Redesigning a minibinder for a UbiC transcription regulator-associated domain

The target is a UbiC transcription regulator-associated domain-containing protein from Nocardiaceae, and the sequence used may be one domain of it. Domains of this family typically sense small molecules for bacterial transcription regulators. Every structure here, and every gain, loss or null result, is a computational estimate and not a measurement; whether any of these designs really binds is unknown.

Target sequence: MLEAEGLVVRRRSFGTFVADDVQARGAVQFTGYLEDVIYQSDAAETVEYHAETTTEVPADVKSLFGGGPVGVVRRLRMAHGEPRLWLIDYVREDAFAELPEAELRHGSLLSLLDARESAPIVSAHQSIHADVATTDIAEKLDIKTGDPVLYSKRTLYDKDGPLAFVEMYYPGSRFNFEIRLGRAGRNSL

Starting binder, 66 residues: SKSFSIDSDDFGPGWDYAIAVAMLFLAGKISKEEAEEILESLLEIFEDDESDRRALQKALDFVRKS

Computed backbone of the complex, before any changes:
């Protein structure tokens, strides 16, 4: 019902998330999570893309996938000449082999994985951390080492277990997302 | 550092709003009081969707404990 009638939840100081945007996401089958909504609303572009199969992954990824090779996709998204998101996807090898590589650069990994008819996504876990940039992340995001970042992790599961692990680094100073509140979100703050 | 975590088997709009408000709060873009007000208003908007309400309530509990 909310999707058909639109929803306006607003706070003017931080950007725009208008009723039409919410309705469009609902009508399209919410194709991705917040990172995809931000990507589209910012008119962002993927300006760096790398994909490989490798065993050289963080310890939690090794634990998650049992130490074998995984597909790794790294993407830098920019808007208005500034990095907005450094995105690293780790995908179970069998699922990664099924993905249409030509669509990974600009598409939603979530949408591509969910389009797999034989093994749809059944659940997810996501955590978000207020953190500070390491030297490598600072360089990637064009910020200073120690500057604030939002670090988000998401694990996706299908019927066979862990399907994908996604790391997202947002520069805290450039993070912007408008939530419009109608009557309750008065701008008297 | 602070963190917020959530599980879901249903990716409705309430999930996205819960994540968005938690991120704004963790980034210091909104105060605790502002985050609470936004989440309480969102819970009124999603009064008939249990999955969306669960996500929003988890974010509200996180903010209240912070």
């Amino acid at each position: 019902m909310l999707e058909a009638e639109g929803l306006v939840v607003r706070r003017r100081s931080f950007g725009t998330f208008v009723a039409d945007d919410v309705q469009a996401r609902g009508a399209v089958q919410f194709t991705g999570y917040l990172e995809d909504v931000i990507y589209q609303s910012d008119a962002a572009e993927t300006v760096e893309y790398h994909a490989e199969t490798t065993t050289e992954v963080p310890a939690d990824v090794k634990s998650l996938f049992g130490g074998g090779p995984v597909g790794v996709v790294r993407r830098l998204r920019m808007a208005h000449g500034e990095p907005r998101l450094w995105l690293i996807d780790y995908v179970r090898e069998d699922a990664f082999a099924e993905l249409p590589e030509a669509e990974l650069r600009h598409g939603s990994l979530l949408s591509l994985l969910d389009a797999r008819e034989s093994a749809p996504i059944v659940s997810a876990h996501q955590s978000i951390h207020a953190d500070v940039a390491t030297t490598d992340i600072a360089e990637k995001l064009d910020i200073k080492t120690g500057d604030p970042v939002l670090y988000s992790k998401r694990t996706l599961y299908d019927k066979d277990g862990p399907l994908a692990f996604v790391e997202m680094y947002y520069p805290g100073s450039r993070f912007n997302f408008e939530i419009r509140l109608g009557r309750a979100g008065r701008n008297s703050l | 550092s602070k963190s917020f975590s959530i599980d879901s088997d249903d990716f409705g709009p309430g999930w996205d709003y819960a994540i968005a408000v938690a991120m704004l709060f963790l980034a210091g873009k909104i105060s605790k009081e502002e985050a609470e007000e936004i989440l309480e208003s969102l819970l009124e908007i999603f009064e008939d969707d249990e999955s969306d309400r669960r996500a929003l309530q988890k974010a509200l509990d996180f903010v209240r404990k912070s």

The starting binder was modelled with two contact surfaces. Its N-terminal strand paired with a target strand, backbone to backbone: K2 with A130, F4 with I128, I6 with Q126 and S8 with A124. The side chain of D7 added a hydrogen bond to H125. Behind the strand, F11 sat in a loop against target Y33, I121 and A124. The first helix then laid W15, Y17, I19, A20, M23, L24, L26 and A27 over a largely nonpolar surface that included L34, I128, L150, Y170, F175 and I179. D16, on the same helix, lay against F30. Each design below was built on the current lead, meaning the best design so far.

1. The first design combined S3D on the strand, G12L in the loop and I38L on the second helix. Predicted binding affinity following these mutations turned out lower than that of the starting binder, which stayed the lead. D3 gained a hydrogen bond to target H129, L38 packed on I179 and L181 where I38 had only grazed them, and L12 touched nothing steadily. K29 also reached the backbone of G172. The added contacts do not explain the loss, and the three mutations cannot be separated.

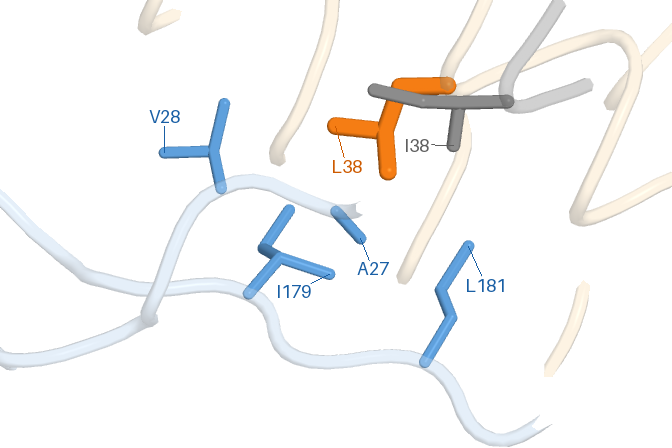
Close-up of I38L, with the old side chain in gray, the new one in orange and target residues A27, V28, I179 and L181 in blue. These views use one predicted model apiece and draw its polar contacts as dashes; the text goes by what most predictions agree on, which may be fewer bonds.

2. The next design carried D16Y alone, on the first helix. The variant's predicted affinity for the target increased, and Y16 was carried forward. D16 had packed on target F30; Y16 made only slight contact with L34 and I38, while the binder shifted and L24 came to pack on F177. Losing a negative charge beside nonpolar side chains may have helped, though the new tyrosine itself touched little.

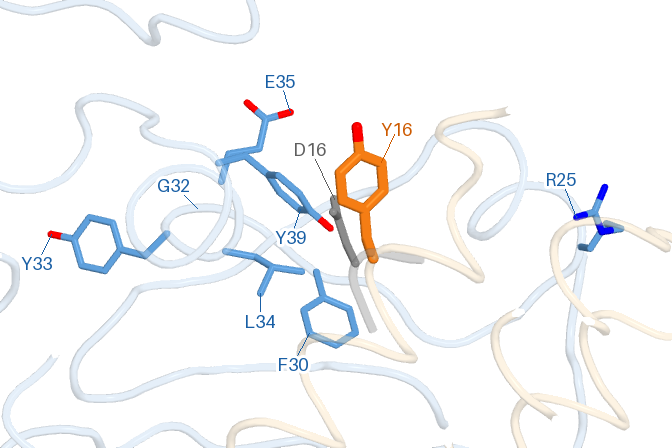
Close-up of D16Y with target residues R25, F30, G32, Y33, L34, E35 and Y39.

3. D10G changed a loop residue just after the strand. Carrying it, the complex was predicted to be about as stable as the current lead, and the mutation was not kept. Neither D10 nor G10 had a steady contact with the target, which fits the flat result. The one gain was at Y16, which now packed on target F14.

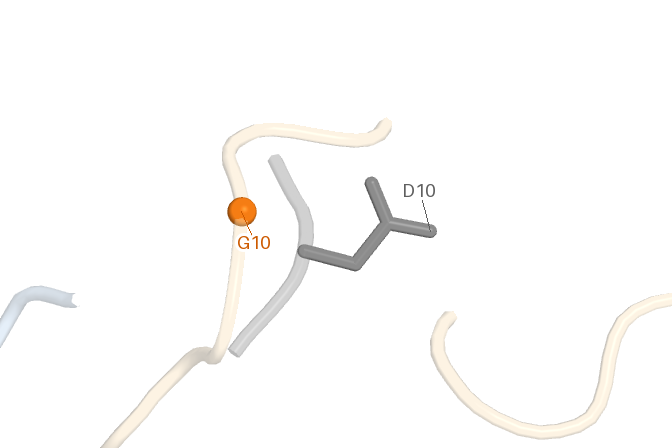
Close-up of D10G, where no target residue is close enough to be drawn.

4. This design joined A20L and L24N on the first helix with K29Y in the loop after it. Its predicted interaction with the target was weaker than that of the current lead, which remained in place. L20 packed on F30 as well as F177, and the Y29 side chain hydrogen-bonded to the backbone of G172, S173 and F175. N24, however, kept only I179, where L24 had also covered F175 and F177. A small polar side chain probably suits that nonpolar patch poorly, but the mutations were tested together.

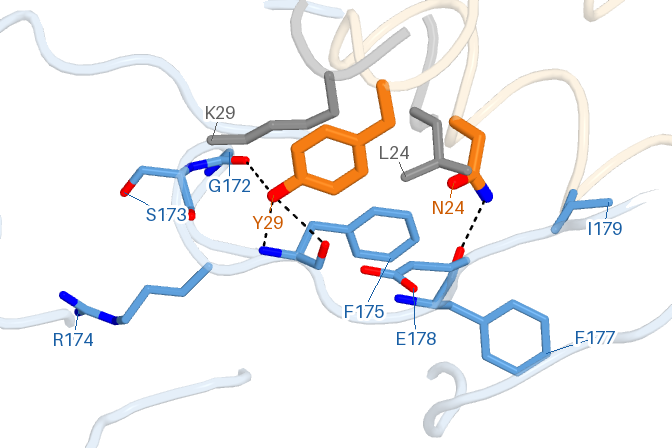
Close-up of K29Y and L24N with target residues G172, S173, R174, F175, F177, E178 and I179.

5. M23R on the first helix came together with L42F and F46H on the second. Predicted binding affinity following the three turned out far lower, and none was kept. No reliable placement emerged for the variant, so its new contacts cannot be described. In the lead, M23 packed on I38, I128, L150, Y170 and F175, L42 on V28, and F46 on V22. Putting a positive charge into the nonpolar site around M23 is a likely problem, though not an isolated one.

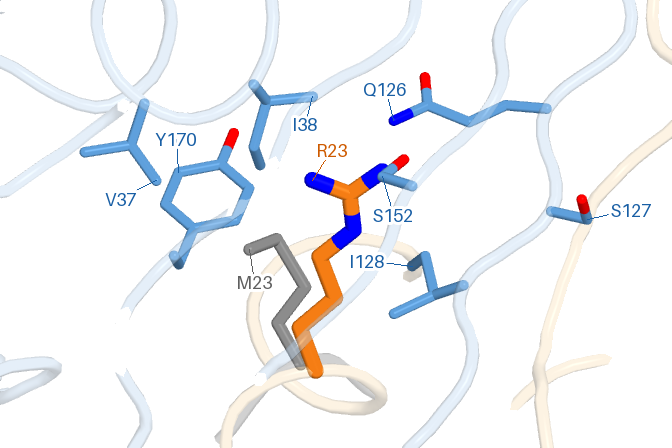
Close-up of M23R, laid onto the earlier design's pose, with target residues V37, I38, Q126, S127, I128, S152 and Y170.

6. K2R and I6F on the strand were combined with Y16E on the helix. The variant's predicted affinity for the target decreased greatly, and the lead stood. R2 and F6 kept their backbone pairing with A130 and Q126, and F6 also packed on Q126. E16 packed on F30, G32 and Y33, and its side chain hydrogen-bonded to the backbone of L34. On paper this was a richer interface, so the contacts do not account for the fall; the returned negative charge at 16 is one possible cause.

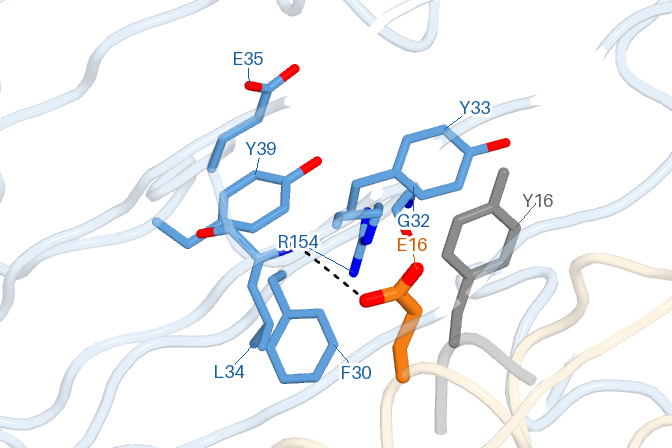
Close-up of Y16E with target residues F30, G32, Y33, L34, E35, Y39 and R154.

7. F4Q and I6H altered the strand, and F11L the loop behind it. Carrying them, the complex was predicted to be far less stable than the current lead, so all three were dropped. The model could not place this variant with confidence. What was at stake was the pairing of F4 with I128 and I6 with Q126, plus the packing of F11 on L110, I121, A124 and L156. Replacing two nonpolar strand residues with polar ones may have hurt, but the design does not say which mutation mattered.

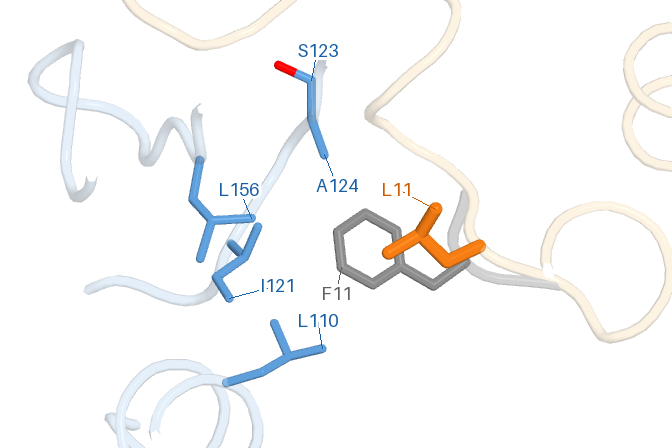
Close-up of F11L, laid onto the earlier design's pose, with target residues L110, I121, S123, A124 and L156.

8. F4K was tried with D9S and, once more, F11L. The predicted interaction with the target was far weaker than that of the current lead, which was retained. Again there was no trustworthy placement. D9 had made only marginal contact with V122 and S123, whereas F4 belonged to the paired strand. A charged lysine in place of phenylalanine is a plausible source of trouble, but it was not tested alone.

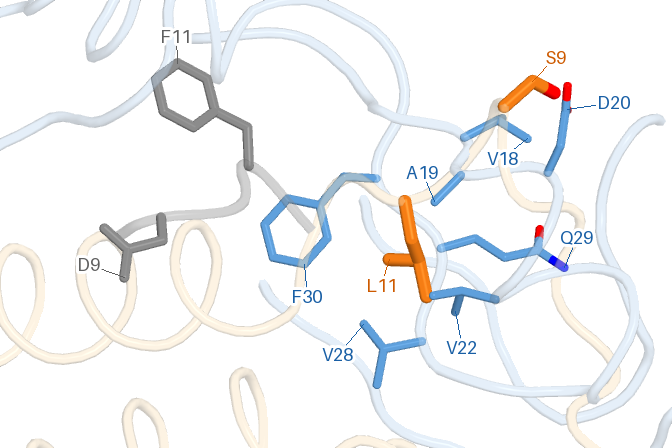
Close-up of F11L and D9S, laid onto the earlier design's pose, with target residues V18, A19, D20, V22, V28, Q29 and F30.

9. I6L was a single mutation in the middle of the strand. Predicted binding affinity following it turned out far lower, and I6 stayed. The backbone of residue 6 had paired with Q126; in the variant it paired with I128 instead, and the binder moved. Leucine is as nonpolar as isoleucine and the same size, so the penalty probably reflects the altered pairing rather than lost greasiness.

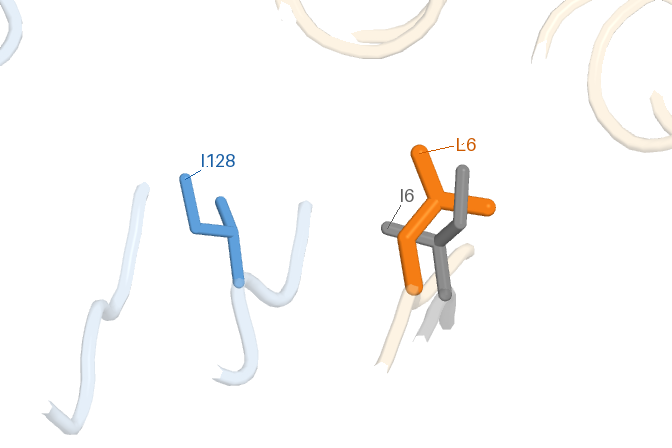
Close-up of I6L, with the old binder laid onto the new pose and target residue I128.

10. F11L in the loop was combined with Y16Q and A20L on the first helix. The variant's predicted affinity for the target increased, and all three mutations entered the lead. L11 packed on Y33, I121, S123 and A124. Q16 packed on Y33 and L34, and its side chain hydrogen-bonded to the backbone of L34. L20 covered L34 and I179, where A20 had touched F177. A larger nonpolar side chain at 20 and an uncharged polar one at 16 plausibly suited their surroundings, but the credit is shared.

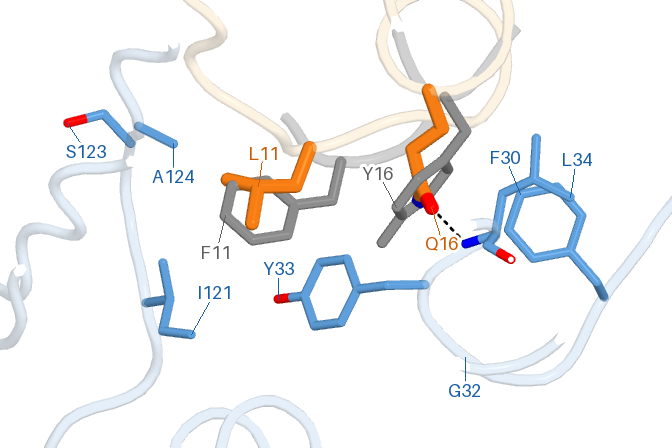
Close-up of F11L and Y16Q with target residues F30, G32, Y33, L34, I121, S123 and A124.

11. F4M was tested alone on the strand. Carrying it, the complex was predicted to be far less stable than the current lead, and F4 was kept. M4 lost the backbone pairing with I128 and merely brushed that residue, and the S1 side chain lost its hydrogen bond to the backbone of A130. The lost pairing is the likeliest reason for the drop.

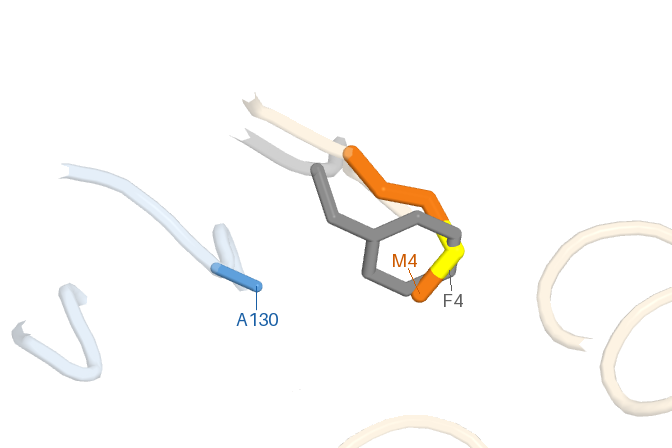
Close-up of F4M, with the old binder laid onto the new pose and target residue A130.

12. D7S, L11Q and L24R touched the strand, the loop and the first helix at once. The predicted interaction with the target was far weaker than that of the current lead, which did not change. The variant had no dependable placement. In the lead, D7 hydrogen-bonded to H125, L11 packed on Y33, I121, S123 and A124, and L24 on F175, F177 and I179. Polar or charged replacements at the two leucines probably fit those mostly nonpolar contacts badly, though no single mutation can be blamed.

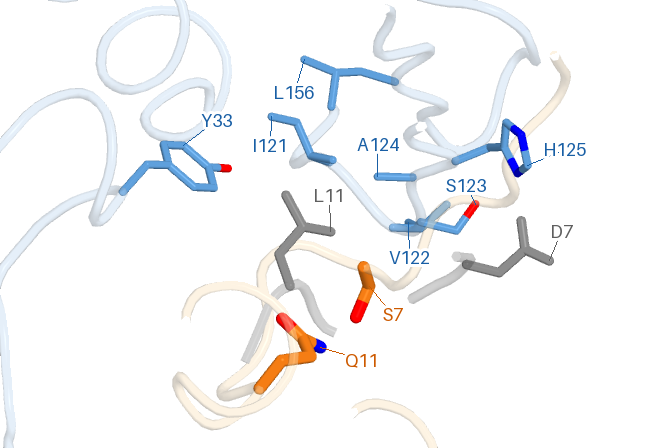
Close-up of L11Q and D7S, laid onto the earlier design's pose, with target residues Y33, I121, V122, S123, A124, H125 and L156.

13. W15F and I19T on the first helix were joined by F46Y on the second. Predicted binding affinity following them turned out higher, and all three were carried forward. F15 packed on Q126 where W15 had packed on A124. T19 gave up packing on I128 but gained a hydrogen bond to Q126 and contact with L34. Y46 only skimmed Q29. L20 added F175, while L11 lost I121 and S123, and L42 lost L181. Threonine's polarity may suit Q126, but its share of the gain is unknown.

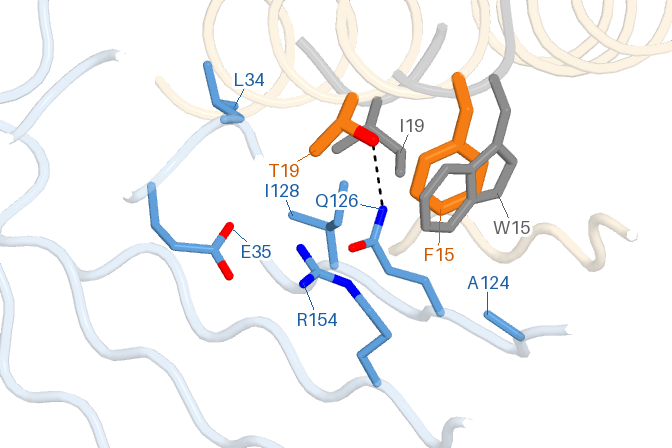
Close-up of I19T and W15F with target residues L34, E35, A124, Q126, I128 and R154.

14. M23L was a lone mutation on the first helix. The variant's predicted affinity for the target decreased greatly, so M23 remained. L23 packed on the same four residues as before, I128, L150, Y170 and F175. F15 even added R154, and the K29 side chain reached the backbone of S173. The listed contacts give no explanation for so large a fall.

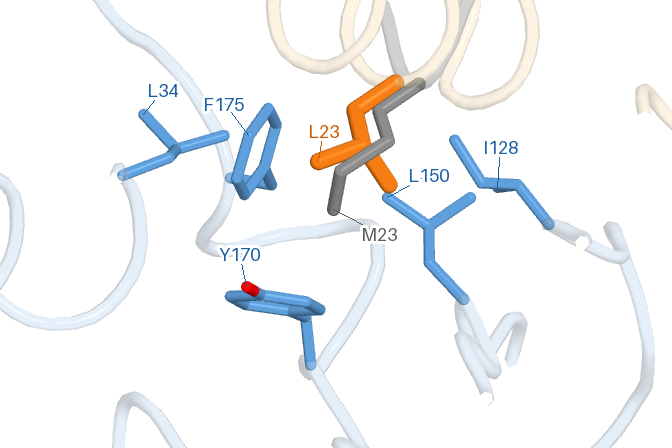
Close-up of M23L with target residues L34, I128, L150, Y170 and F175.

15. K2R on the strand, L20G on the first helix and K29A in the following loop were made together. Carrying them, the complex was predicted to be less stable than the current lead, and none was adopted. R2 kept its backbone pairing with A130. G20 hardly met L34 and F177, whereas L20 had packed on L34, F175 and I179; A29 lost K29's packing on N176. Removing the whole side chain at 20 probably cost nonpolar contact, with K29A as a possible contributor.

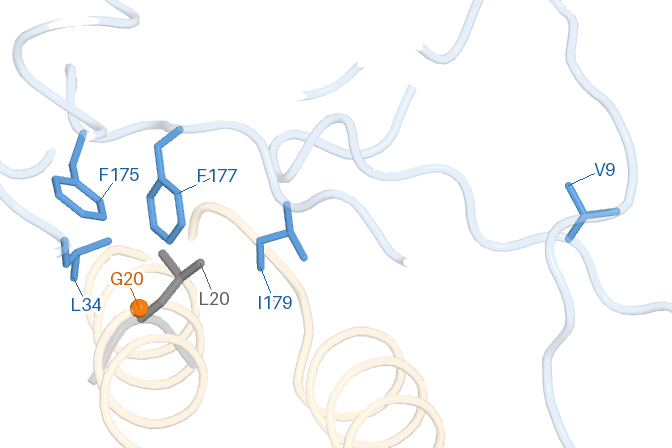
Close-up of L20G with target residues V9, L34, F175, F177 and I179.

16. Q16N, T19I and L20A all fell on the first helix, the last two restoring the starting residues. The predicted interaction with the target was weaker than that of the current lead, which therefore stood. N16 kept F30 and its side-chain hydrogen bond to the backbone of L34 but lost Y33. I19 regained packing on I128 and gave up the hydrogen bond to Q126. A20 lost F175 and I179 and touched F177. The shorter side chains at 16 and 20 may have reached less of the target, but the three effects remain entangled.

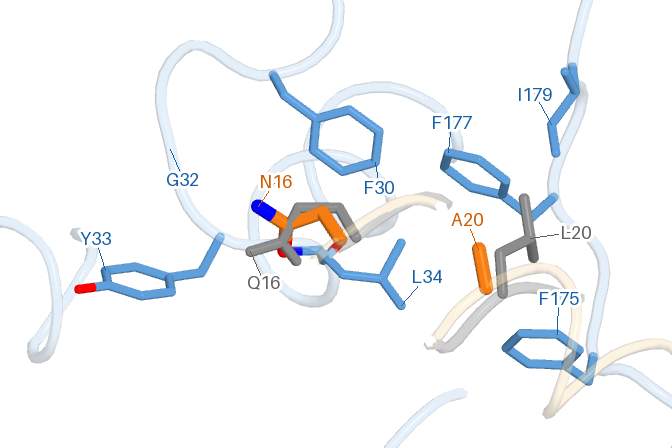
Close-up of Q16N and L20A with target residues F30, G32, Y33, L34, F175, F177 and I179.

The overall best was the thirteenth design, predicted to bind far better than the starting binder. It carries F11L, W15F, D16Q, I19T, A20L and F46Y.

Final binder: SKSFSIDSDDLGPGFQYATLVAMLFLAGKISKEEAEEILESLLEIYEDDESDRRALQKALDFVRKS

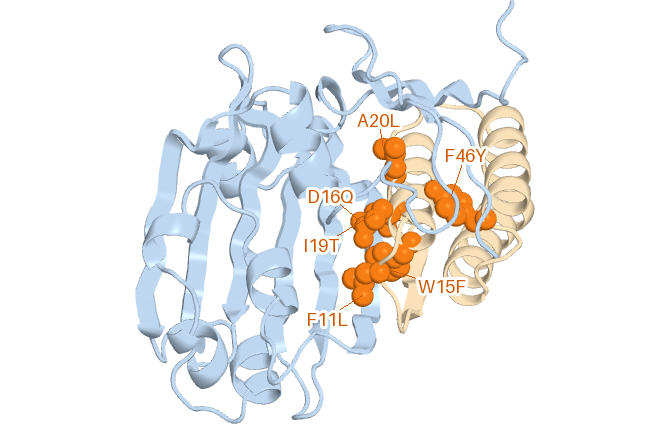
The whole final complex, with the target in pale blue, the binder in pale orange and the side chains that differ from the start as orange spheres.

What the predictions favor for this target is, first, an intact edge strand. Binder residues 2 to 8 should pair with target A124 to A130, with F4 and I6 left alone: F4M and I6L each did great predicted damage singly, and every other change there came in a design that fared far worse. D7 is worth keeping for H125, although its replacement was never isolated.

Second, they favor a nonpolar helix face against L34, I128, L150, Y170, F175, F177 and I179. M23 appears particularly demanding, since even leucine was predicted to be much worse. L24 should probably stay nonpolar. Leucine at 20 looks better than alanine or glycine in the final setting, though it also appeared in one losing combination. Leucine at 11 likewise appeared in both losing and winning combinations, so its value seems to depend on its partners.

Third, some polarity is welcome at the rim. Position 16 appears to prefer an uncharged side chain long enough to reach both Y33 and the backbone of L34, as glutamine does, and threonine at 19 can meet Q126. The things to avoid are charge in the nonpolar patches, disruption of the strand pairing, and the assumption that more contacts mean tighter binding: several designs gained contacts and were still predicted to be worse.